# Mutations in an antibody Fv modelled against a carboxypeptidase-like regulatory domain

The target was a carboxypeptidase-like regulatory domain-containing protein from Nocardiopsaceae, possibly represented by a single domain.

Target sequence: MTAITGTVYDSSGQPVEGVNIQWSSNEDPPVSSHERGSRTIDDGSYRLVLHRGSWDVHGTKDGTGTEVETVVLGADDAVVDLHFP

Starting Fv: VH: QVQLVQSGSELKKPGASVKVSCKASGYTFTSYGINWVRQAPGQGLEWMGWINTYTGTPTYAQGFTGRFVFSLDTSVSTAYLQISSLKAEDTAVYYCARDFVASLGDGPSLHGMDVWGQGTTVTVSS VL: DIQMTQSPSTLSASVGDRVTITCRASQSIYKYLAWYQQKPGKAPKLLIYKASNLLSGVPSRFSGSGSGTEFTLTISSLQPDDFATYYCQQLFTWSTTFGQGTKLEIK

Computed backbone of the complex, before any changes:
Amino acid sequence: MTAITGTVYDSSGQPVEGVNIQWSSNEDPPVSSHERGSRTIDDGSYRLVLHRGSWDVHGTKDGTGTEVETVVLGADDAVVDLHFP
Amino acid sequence: QVQLVQSGSELKKPGASVKVSCKASGYTFTSYGINWVRQAPGQGLEWMGWINTYTGTPTYAQGFTGRFVFSLDTSVSTAYLQISSLKAEDTAVYYCARDFVASLGDGPSLHGMDVWGQGTTVTVSS
Amino acid sequence: DIQMTQSPSTLSASVGDRVTITCRASQSIYKYLAWYQQKPGKAPKLLIYKASNLLSGVPSRFSGSGSGTEFTLTISSLQPDDFATYYCQQLFTWSTTFGQGTKLEIK
Repeated sequence: MTAITGTVYDSSGQPVEGVNIQWSSNEDPPVSSHERGSRTIDDGSYRLVLHRGSWDVHGTKDGTGTEVETVVLGADDAVVDLHFP
Repeated sequence: QVQLVQSGSELKKPGASVKVSCKASGYTFTSYGINWVRQAPGQGLEWMGWINTYTGTPTYAQGFTGRFVFSLDTSVSTAYLQISSLKAEDTAVYYCARDFVASLGDGPSLHGMDVWGQGTTVTVSS
Repeated sequence: DIQMTQSPSTLSASVGDRVTITCRASQSIYKYLAWYQQKPGKAPKLLIYKASNLLSGVPSRFSGSGSGTEFTLTISSLQPDDFATYYCQQLFTWSTTFGQGTKLEIK
């Protein structure tokens, strides 16, 4: 299990609280995850723990979403920042 | 065999309440979120919301935050939709549907819904 | 909310025809789109997830393509079992939404 951490920013570059983090396995069929949910806190940061492999990650709030970032999780934790367009 | 079986059709008067059940079998109920979808006669599909079957925490679509309540009884692998103060416009088929991927974040899966209940027709007439 | 518009609303076709149904999103949903088939009196059936991935057991004559805002469902050679209503669904945001549907009728 490896962590993804990062910060979600709005179009002005400001951190955004309360963003729901979503993730999707790049396998076909998609691999299930054990993660129970992740949401940005008051400094805009989040943490997500997943199995090693390839994942797409994005954030959603108020009916909008950030750009999608692809991350390949290995043995080391990853930093993935997300941006609303 | 993975399946969702819903309770039978209901005929109700305006102002009454209804509770639709959705019983899961053949899989670990608390590992997959449950969606509720409405289809009015001759109309398309309308997503009503989703419930986290591990925590019991519901998420409602806009327009379904009032008279609609999602709940669970995990001891019998069953999700419920309760509609209070029924109106004629609530006449529809109501479906429960399971997330395709076992992922219990705070919202529905990104992959759609692979197992659906057979639907429950609720008819509201004066 | 992200709005999903399907075209055409109704399509008449014959067995053996190649059929294409289009779904357009009001903003980019990347590849987070599902296609469903629904026959009268039955629950919808998931055909395709993430725009192009065919669910196990779905006939290979079905295919999906697209990303961003424009998506297509194609049936390469229409069979009698394929006359149904087809829906797309965006799953990029929690306020997931369906298209209005495309009814595929026998000519």

The site comprised strands bearing Gln22, Ser24, Asp56 and His58, with loops around Pro30, Arg36 and Val68. Antibody residues carry the prefix H: (heavy) or L: (light) and are numbered sequentially along each chain; unprefixed residues belong to the target.

All structures and outcomes were computed, and none was tested experimentally. Each mutant was built on and compared with the best design so far, termed the working design.

## 1. H:Leu104 and L:Tyr30

With H:p.Leu104Pro and L:p.Tyr30Lys in place, predicted binding fell. The leucine, in CDR-H3, had rested against Arg36, and the tyrosine, in CDR-L1, against Val68. The mutant could not be placed reliably, so backbone restriction by proline and loss of the aromatic ring remained only possible causes.

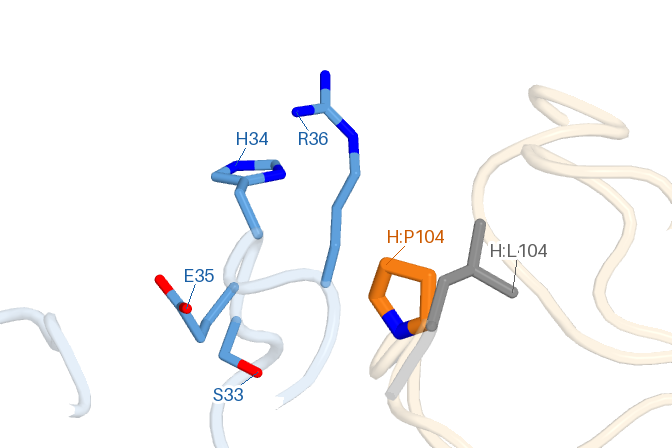
H:p.Leu104Pro near Ser33, His34, Glu35 and Arg36, with the old side chain gray, the new one orange and target residues blue. Only one of the repeated predictions is pictured each time, with dashes for its possible hydrogen bonds; the text follows the consensus of the predictions, so the two can differ.

## 2. H:Gly105 and L:Tyr30

H:p.Gly105Glu with L:p.Tyr30Ile appeared to harm predicted binding severely. The glycine had skimmed Trp23 and Glu35 to Gly37, where a glutamate might meet crowding or like charge. No dependable pose emerged, and the effect of replacing the tyrosine beside Val68 could not be separated.

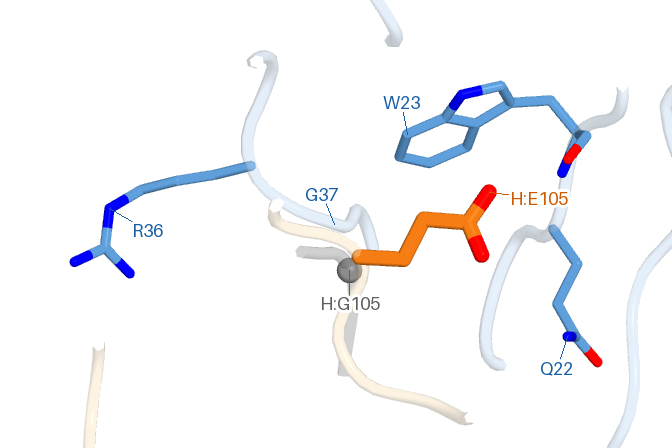
H:p.Gly105Glu near Gln22, Trp23, Arg36 and Gly37.

## 3. H:Leu110 and L:Tyr32

Against the working design, H:p.Leu110Gln with L:p.Tyr32Phe was predicted to give a far better binder. The CDR-H3 leucine had covered Gln22, Trp23, Ser24 and His58; glutamine stayed against Ser24 and hydrogen-bonded to His58, plausibly suiting this polar surface. In CDR-L1, phenylalanine gave up the tyrosine's hydrogen bond to Asp56 and lay against Asp56, His58 and Val68, while L:Lys50 gained a salt bridge to Asp56. Both mutations were carried forward.

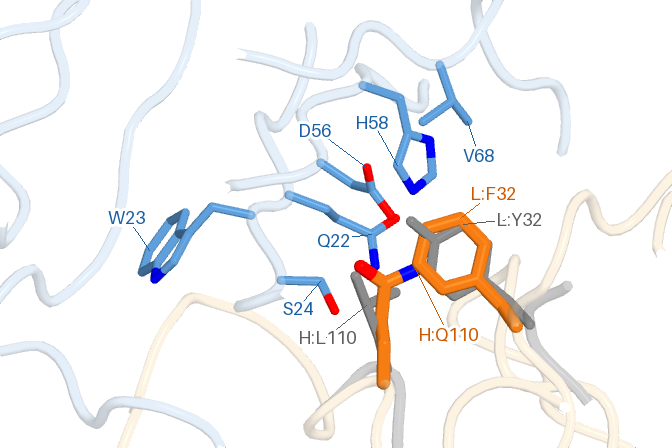
H:p.Leu110Gln and L:p.Tyr32Phe near Gln22, Trp23, Ser24, Asp56, His58 and Val68.

## 4. L:Phe32 and L:Leu55

With L:p.Phe32Tyr and L:p.Leu55Gln introduced, modelled binding declined. The restored hydroxyl bonded to Asp56 again, but the ring left His58 and Val68, and H:Gln110 lost its bond to His58. Position 55, in CDR-L2, made no lasting target contact in either form, which suggested, without proving, that the tyrosine was responsible.

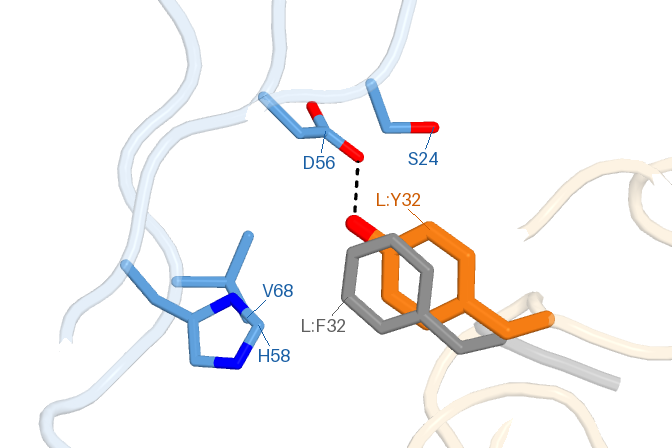
L:p.Phe32Tyr near Ser24, Asp56, His58 and Val68.

## 5. H:His111

H:p.His111Ser seemed to weaken predicted binding greatly. This CDR-H3 histidine had hydrogen-bonded to Ser24 and the Ser25 backbone while leaning on Ser24 and Pro30. Serine only grazed Ser24, and was presumably too short to replace a ring that supplied both polar bonds and packing.

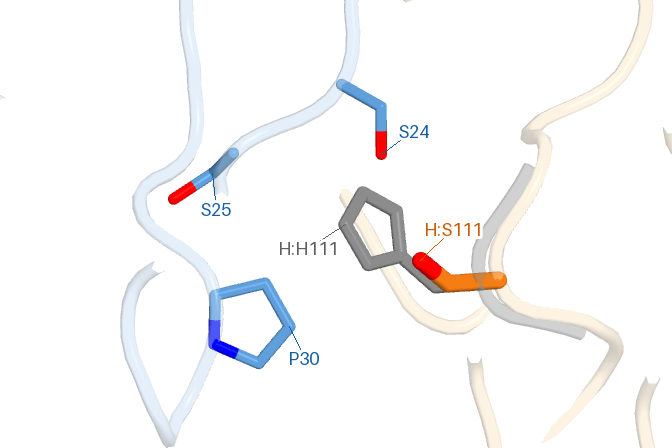
H:p.His111Ser near Ser24, Ser25 and Pro30.

## 6. H:Val101

Relative to the working design, H:p.Val101Ile was predicted to yield a far poorer binder. Isoleucine kept this CDR-H3 residue's contact with Pro30 and also reached Ser32, while L:Tyr30 lost contact with Glu67. These small shifts did not explain so large a decline, although a tight fit around valine was possible.

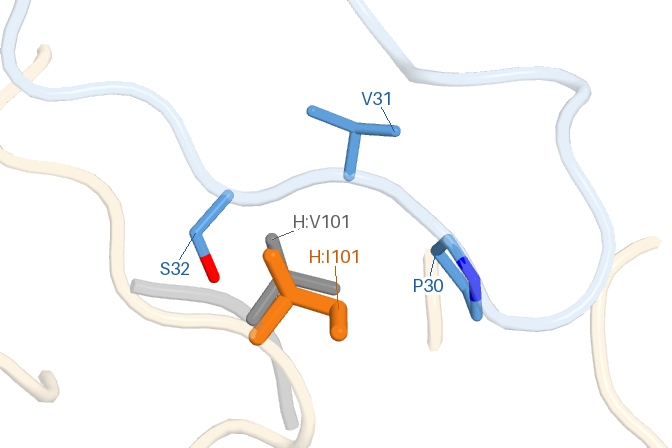
H:p.Val101Ile near Pro30, Val31 and Ser32.

## 7. H:Gln110 and L:Asn53

With H:p.Gln110Asn and L:p.Asn53Arg present, computed binding dropped. The shorter amide at H:110 still met Ser24 but no longer bonded to His58. In CDR-L2, where asparagine had brushed Asp28, arginine bonded to the backbone of Asn26 and Glu27, and nearby L:Lys50 lost its bond to the Ser24 backbone. Either mutation could have caused the decline.

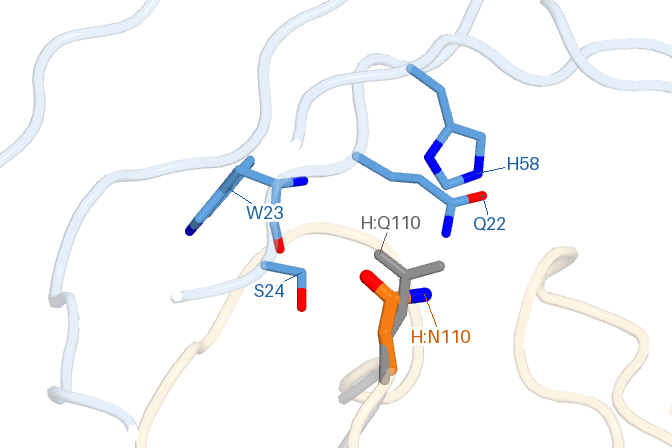
H:p.Gln110Asn near Gln22, Trp23, Ser24 and His58.

## 8. H:Val101 and H:Gly105

H:p.Val101Tyr with H:p.Gly105Tyr appeared very damaging to predicted binding. H:Tyr101 extended beyond the valine's Pro30 contact to Val31 and Ser32 and bonded to the Pro30 backbone, while H:Tyr105 lay against Gln22 and Trp23. Despite the added contact, the result echoed mutants 2 and 6, suggesting that one or both positions tolerated little extra bulk.

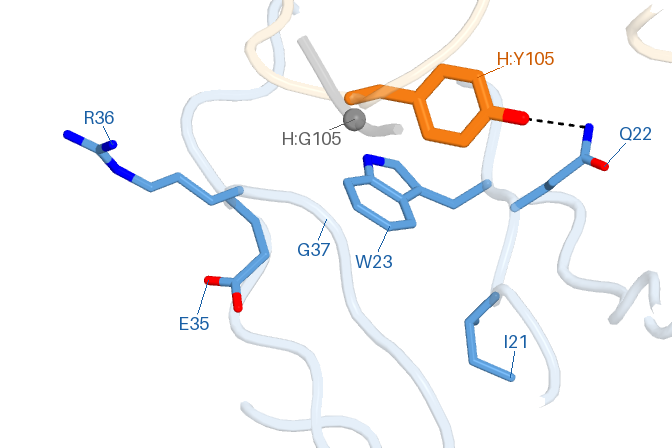
H:p.Gly105Tyr near Gln22, Trp23, Glu35, Arg36 and Gly37.

## 9. H:Leu104 and L:Trp94

Against the working design, H:p.Leu104His with L:p.Trp94Pro was predicted to make a better binder. The leucine had by then only brushed Glu35 to Gly37, whereas histidine lay against His34 and Arg36 and bonded to the His34 backbone. In CDR-L3, proline exchanged the tryptophan's contact with Asn20 for Gln22 and Thr60, and may have stiffened the loop. Both mutations were retained, with their separate contributions unknown.

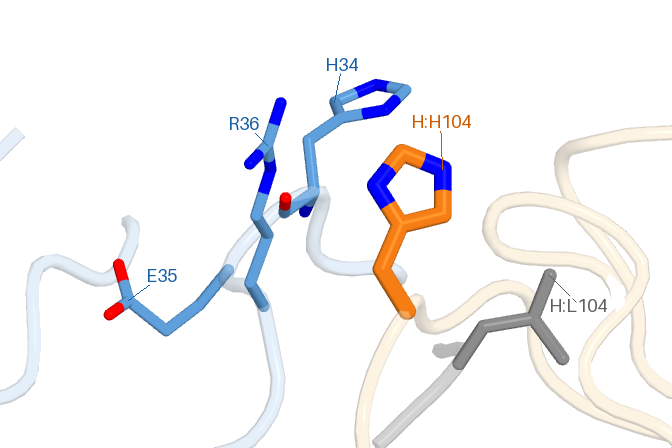
H:p.Leu104His near His34, Glu35 and Arg36.

## 10. L:Tyr49

With L:p.Tyr49Asn in place, predicted binding decreased. This framework tyrosine had bonded to Asp28 and rested on Pro30, a favorable partner for an aromatic ring. Asparagine, apparently too short, held neither. H:Gln110 and L:Phe32 also lost their interactions with His58, suggesting a wider loosening.

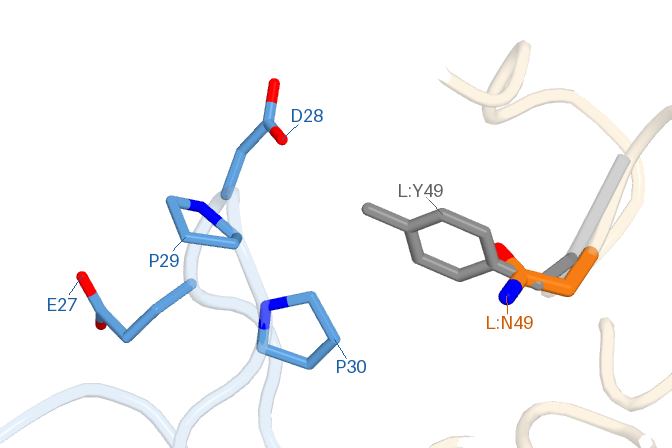
L:p.Tyr49Asn near Glu27, Asp28, Pro29 and Pro30.

## 11. H:Tyr54 and L:Lys50

H:p.Tyr54Gln with L:p.Lys50Arg seemed to impair modelled binding. The CDR-H2 tyrosine had stacked against and bonded to Arg36, whereas glutamine found no stable partner. In CDR-L2, arginine preserved the lysine's bonds to Ser24 and Asn26 and its salt bridge to Asp56, but not its bond to the Ser25 backbone. L:Phe32 also withdrew from Asp56 and His58, so either mutation may have contributed.

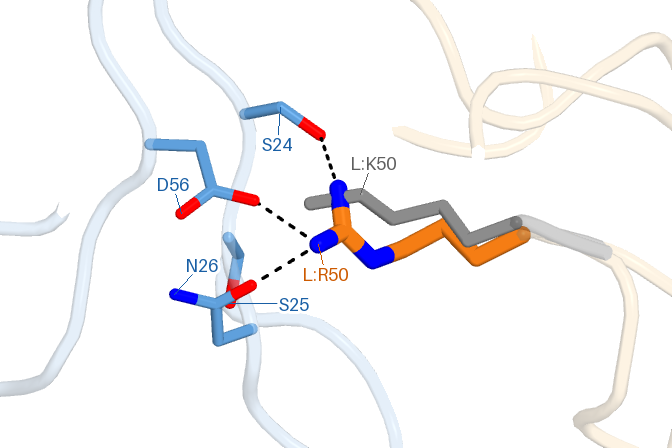
L:p.Lys50Arg near Ser24, Ser25, Asn26 and Asp56.

## 12. H:Ser103 and L:Tyr30

Compared with the working design, H:p.Ser103Thr with L:p.Tyr30Asp was predicted to leave binding about unchanged. Threonine lost the CDR-H3 serine's bond to Ser33, and aspartate kept the tyrosine's contact with Val68. H:Gln110 also lost its bond to His58. Neither these bonds nor the ring at L:30 appeared essential, and the mutations were not adopted.

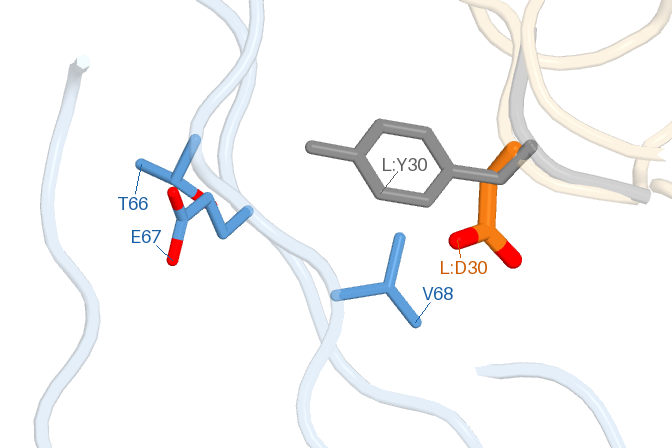
L:p.Tyr30Asp near Thr66, Glu67 and Val68.

## 13. H:His104

With H:p.His104Asn introduced, predicted binding stayed about level. Asparagine gave up the histidine's interactions with His34 and only skimmed Glu35 to Gly37, while H:Asp106 gained contact with Asn20. The histidine's contacts therefore seemed dispensable, hinting that the gain in mutant 9 had another source. Histidine was kept.

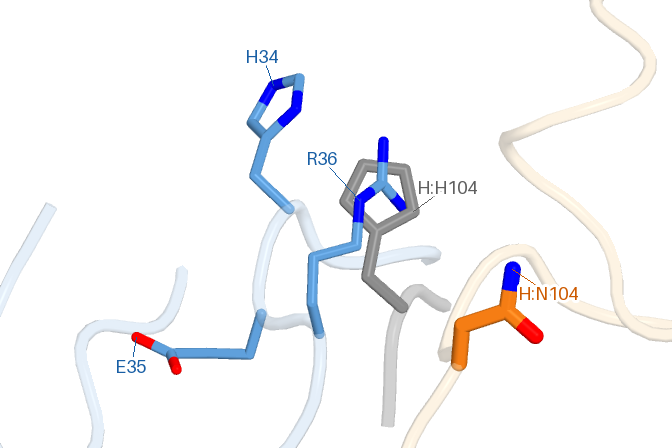
H:p.His104Asn near His34, Glu35 and Arg36.

## 14. H:Ser31

H:p.Ser31Gly appeared neutral for computed binding. Neither residue at this CDR-H1 position engaged the target consistently, so removing the side chain probably cost the interface little. Serine remained in the working design.

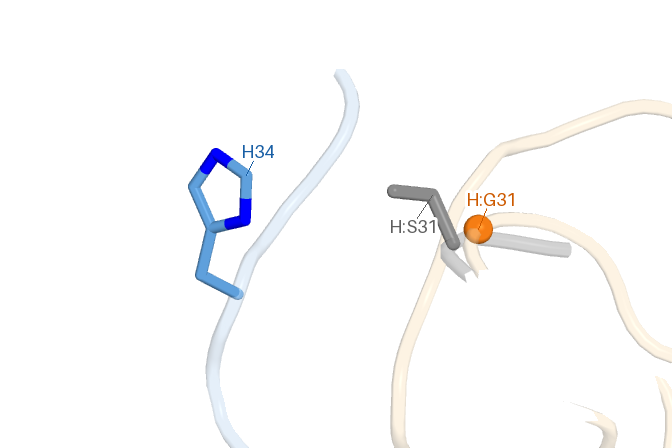
H:p.Ser31Gly near His34.

## 15. H:Gln110 and L:Lys31

Against the working design, H:p.Gln110His with L:p.Lys31Arg was predicted to give a comparable binder. Histidine stayed against Gln22 and Ser24 but bonded to Gln22 in place of His58. In CDR-L1, arginine lost the lysine's bond to Asn26 and salt bridge to Asp56. L:Lys50 still paired with Asp56, perhaps cushioning that loss. Neither mutation was carried forward.

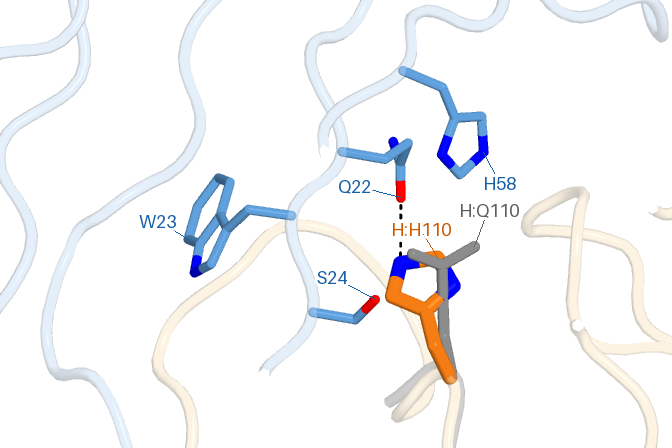
H:p.Gln110His near Gln22, Trp23, Ser24 and His58.

## 16. H:Asp106

With H:p.Asp106Asn in place, predicted binding rose. The CDR-H3 aspartate had touched Gly37 and formed a salt bridge with Arg39. Asparagine kept the Gly37 contact and instead bonded to Asn20, while the L:Phe92 backbone gained a bond to Gln22. A neutral amide can donate hydrogen bonds and is easier to bury than a carboxylate, which may have outweighed the lost charge pair. The mutation was retained.

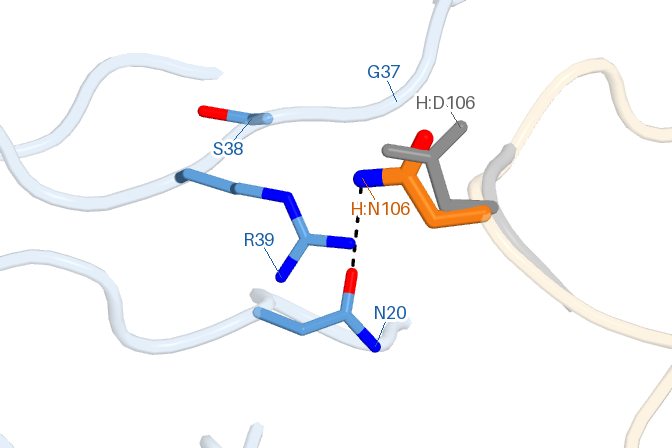
H:p.Asp106Asn near Asn20, Gly37, Ser38 and Arg39.

## 17. H:Tyr32 and L:Phe32

H:p.Tyr32Leu with L:p.Phe32Trp seemed to reduce modelled binding sharply. The CDR-H1 position only grazed Ser32 in either form. Tryptophan kept the phenylalanine's contacts with Asp56 and Val68 and bonded to Ser24, but left His58. Heavy-chain hydrogen bonds to Ser33, Arg36 and Gly37 also disappeared, suggesting that the larger ring or altered heavy-chain loop support had shifted the interface.

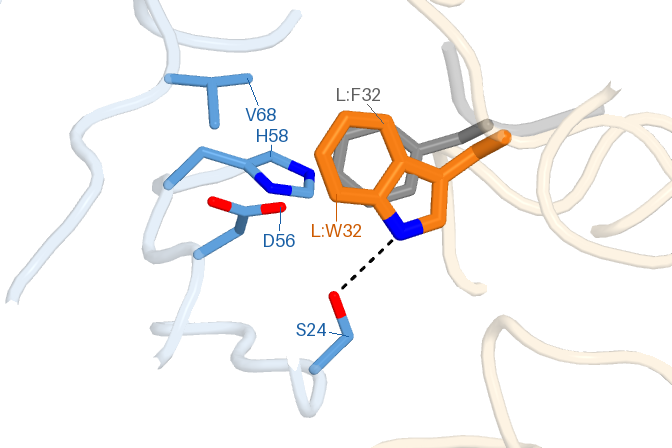
L:p.Phe32Trp near Ser24, Asp56, His58 and Val68.

## 18. L:Phe32 and L:Phe92

Relative to the working design, L:p.Phe32Gln with L:p.Phe92Leu was predicted to yield a poorer binder. Glutamine made only glancing contact where the ring had covered Asp56, His58 and Val68. In CDR-L3, leucine stayed against His58 but left Gly65, and its backbone bond moved from Gln22 to His58. Heavy-chain interactions with Arg36 and Gly37 were also lost. One or both rings probably helped to seat the Fv.

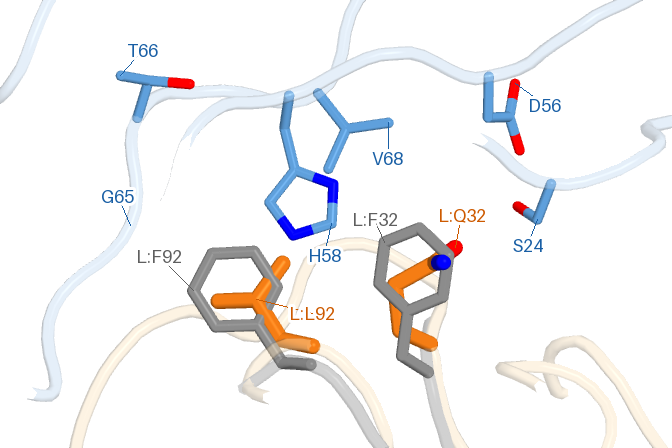
L:p.Phe92Leu and L:p.Phe32Gln near Ser24, Asp56, His58, Gly65, Thr66 and Val68.

## Final design and requirements of the site

The best design was mutant 16, which carried H:p.Leu104His, H:p.Asp106Asn, H:p.Leu110Gln, L:p.Tyr32Phe and L:p.Trp94Pro. Its interface was modelled with confidence, and it was predicted to bind far better than the starting Fv.

Final Fv: VH: QVQLVQSGSELKKPGASVKVSCKASGYTFTSYGINWVRQAPGQGLEWMGWINTYTGTPTYAQGFTGRFVFSLDTSVSTAYLQISSLKAEDTAVYYCARDFVASHGNGPSQHGMDVWGQGTTVTVSS VL: DIQMTQSPSTLSASVGDRVTITCRASQSIYKFLAWYQQKPGKAPKLLIYKASNLLSGVPSRFSGSGSGTEFTLTISSLQPDDFATYYCQQLFTPSTTFGQGTKLEIK

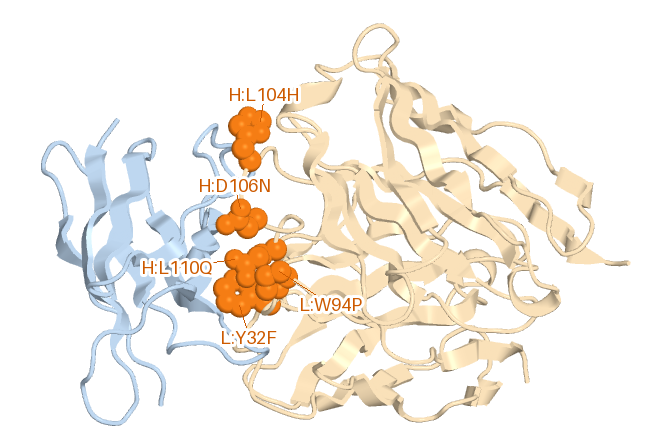
The final complex, with the target pale blue, the binder pale orange and side chains that differ from the start as orange spheres.

The predictions favored histidine at H:111, spanning Ser24, Ser25 and Pro30, with valine at H:101 and tyrosine at L:49 also against Pro30. A neutral amide was preferred to aspartate at H:106, beside Asn20. Each of these preferences rested on a single-mutation comparison.

Paired mutations gave less certain support for a polar residue with the reach of glutamine or histidine at H:110, and for phenylalanine at L:32, over His58 and Val68. They were also consistent with keeping glycine at H:105, tyrosine at H:54 against Arg36, lysine at L:50 beside Asp56, and phenylalanine and proline at L:92 and L:94. Positions H:31, H:103, H:104, L:30 and L:31 each tolerated at least one alternative.

The predictions argued against enlarging H:Val101 or H:Gly105, shortening H:His111 or L:Tyr49, and replacing L:Phe32 with tyrosine, tryptophan or glutamine. Overall, they favored closely fitting rings and suitably sized polar groups over bulk added merely to reach more of the target.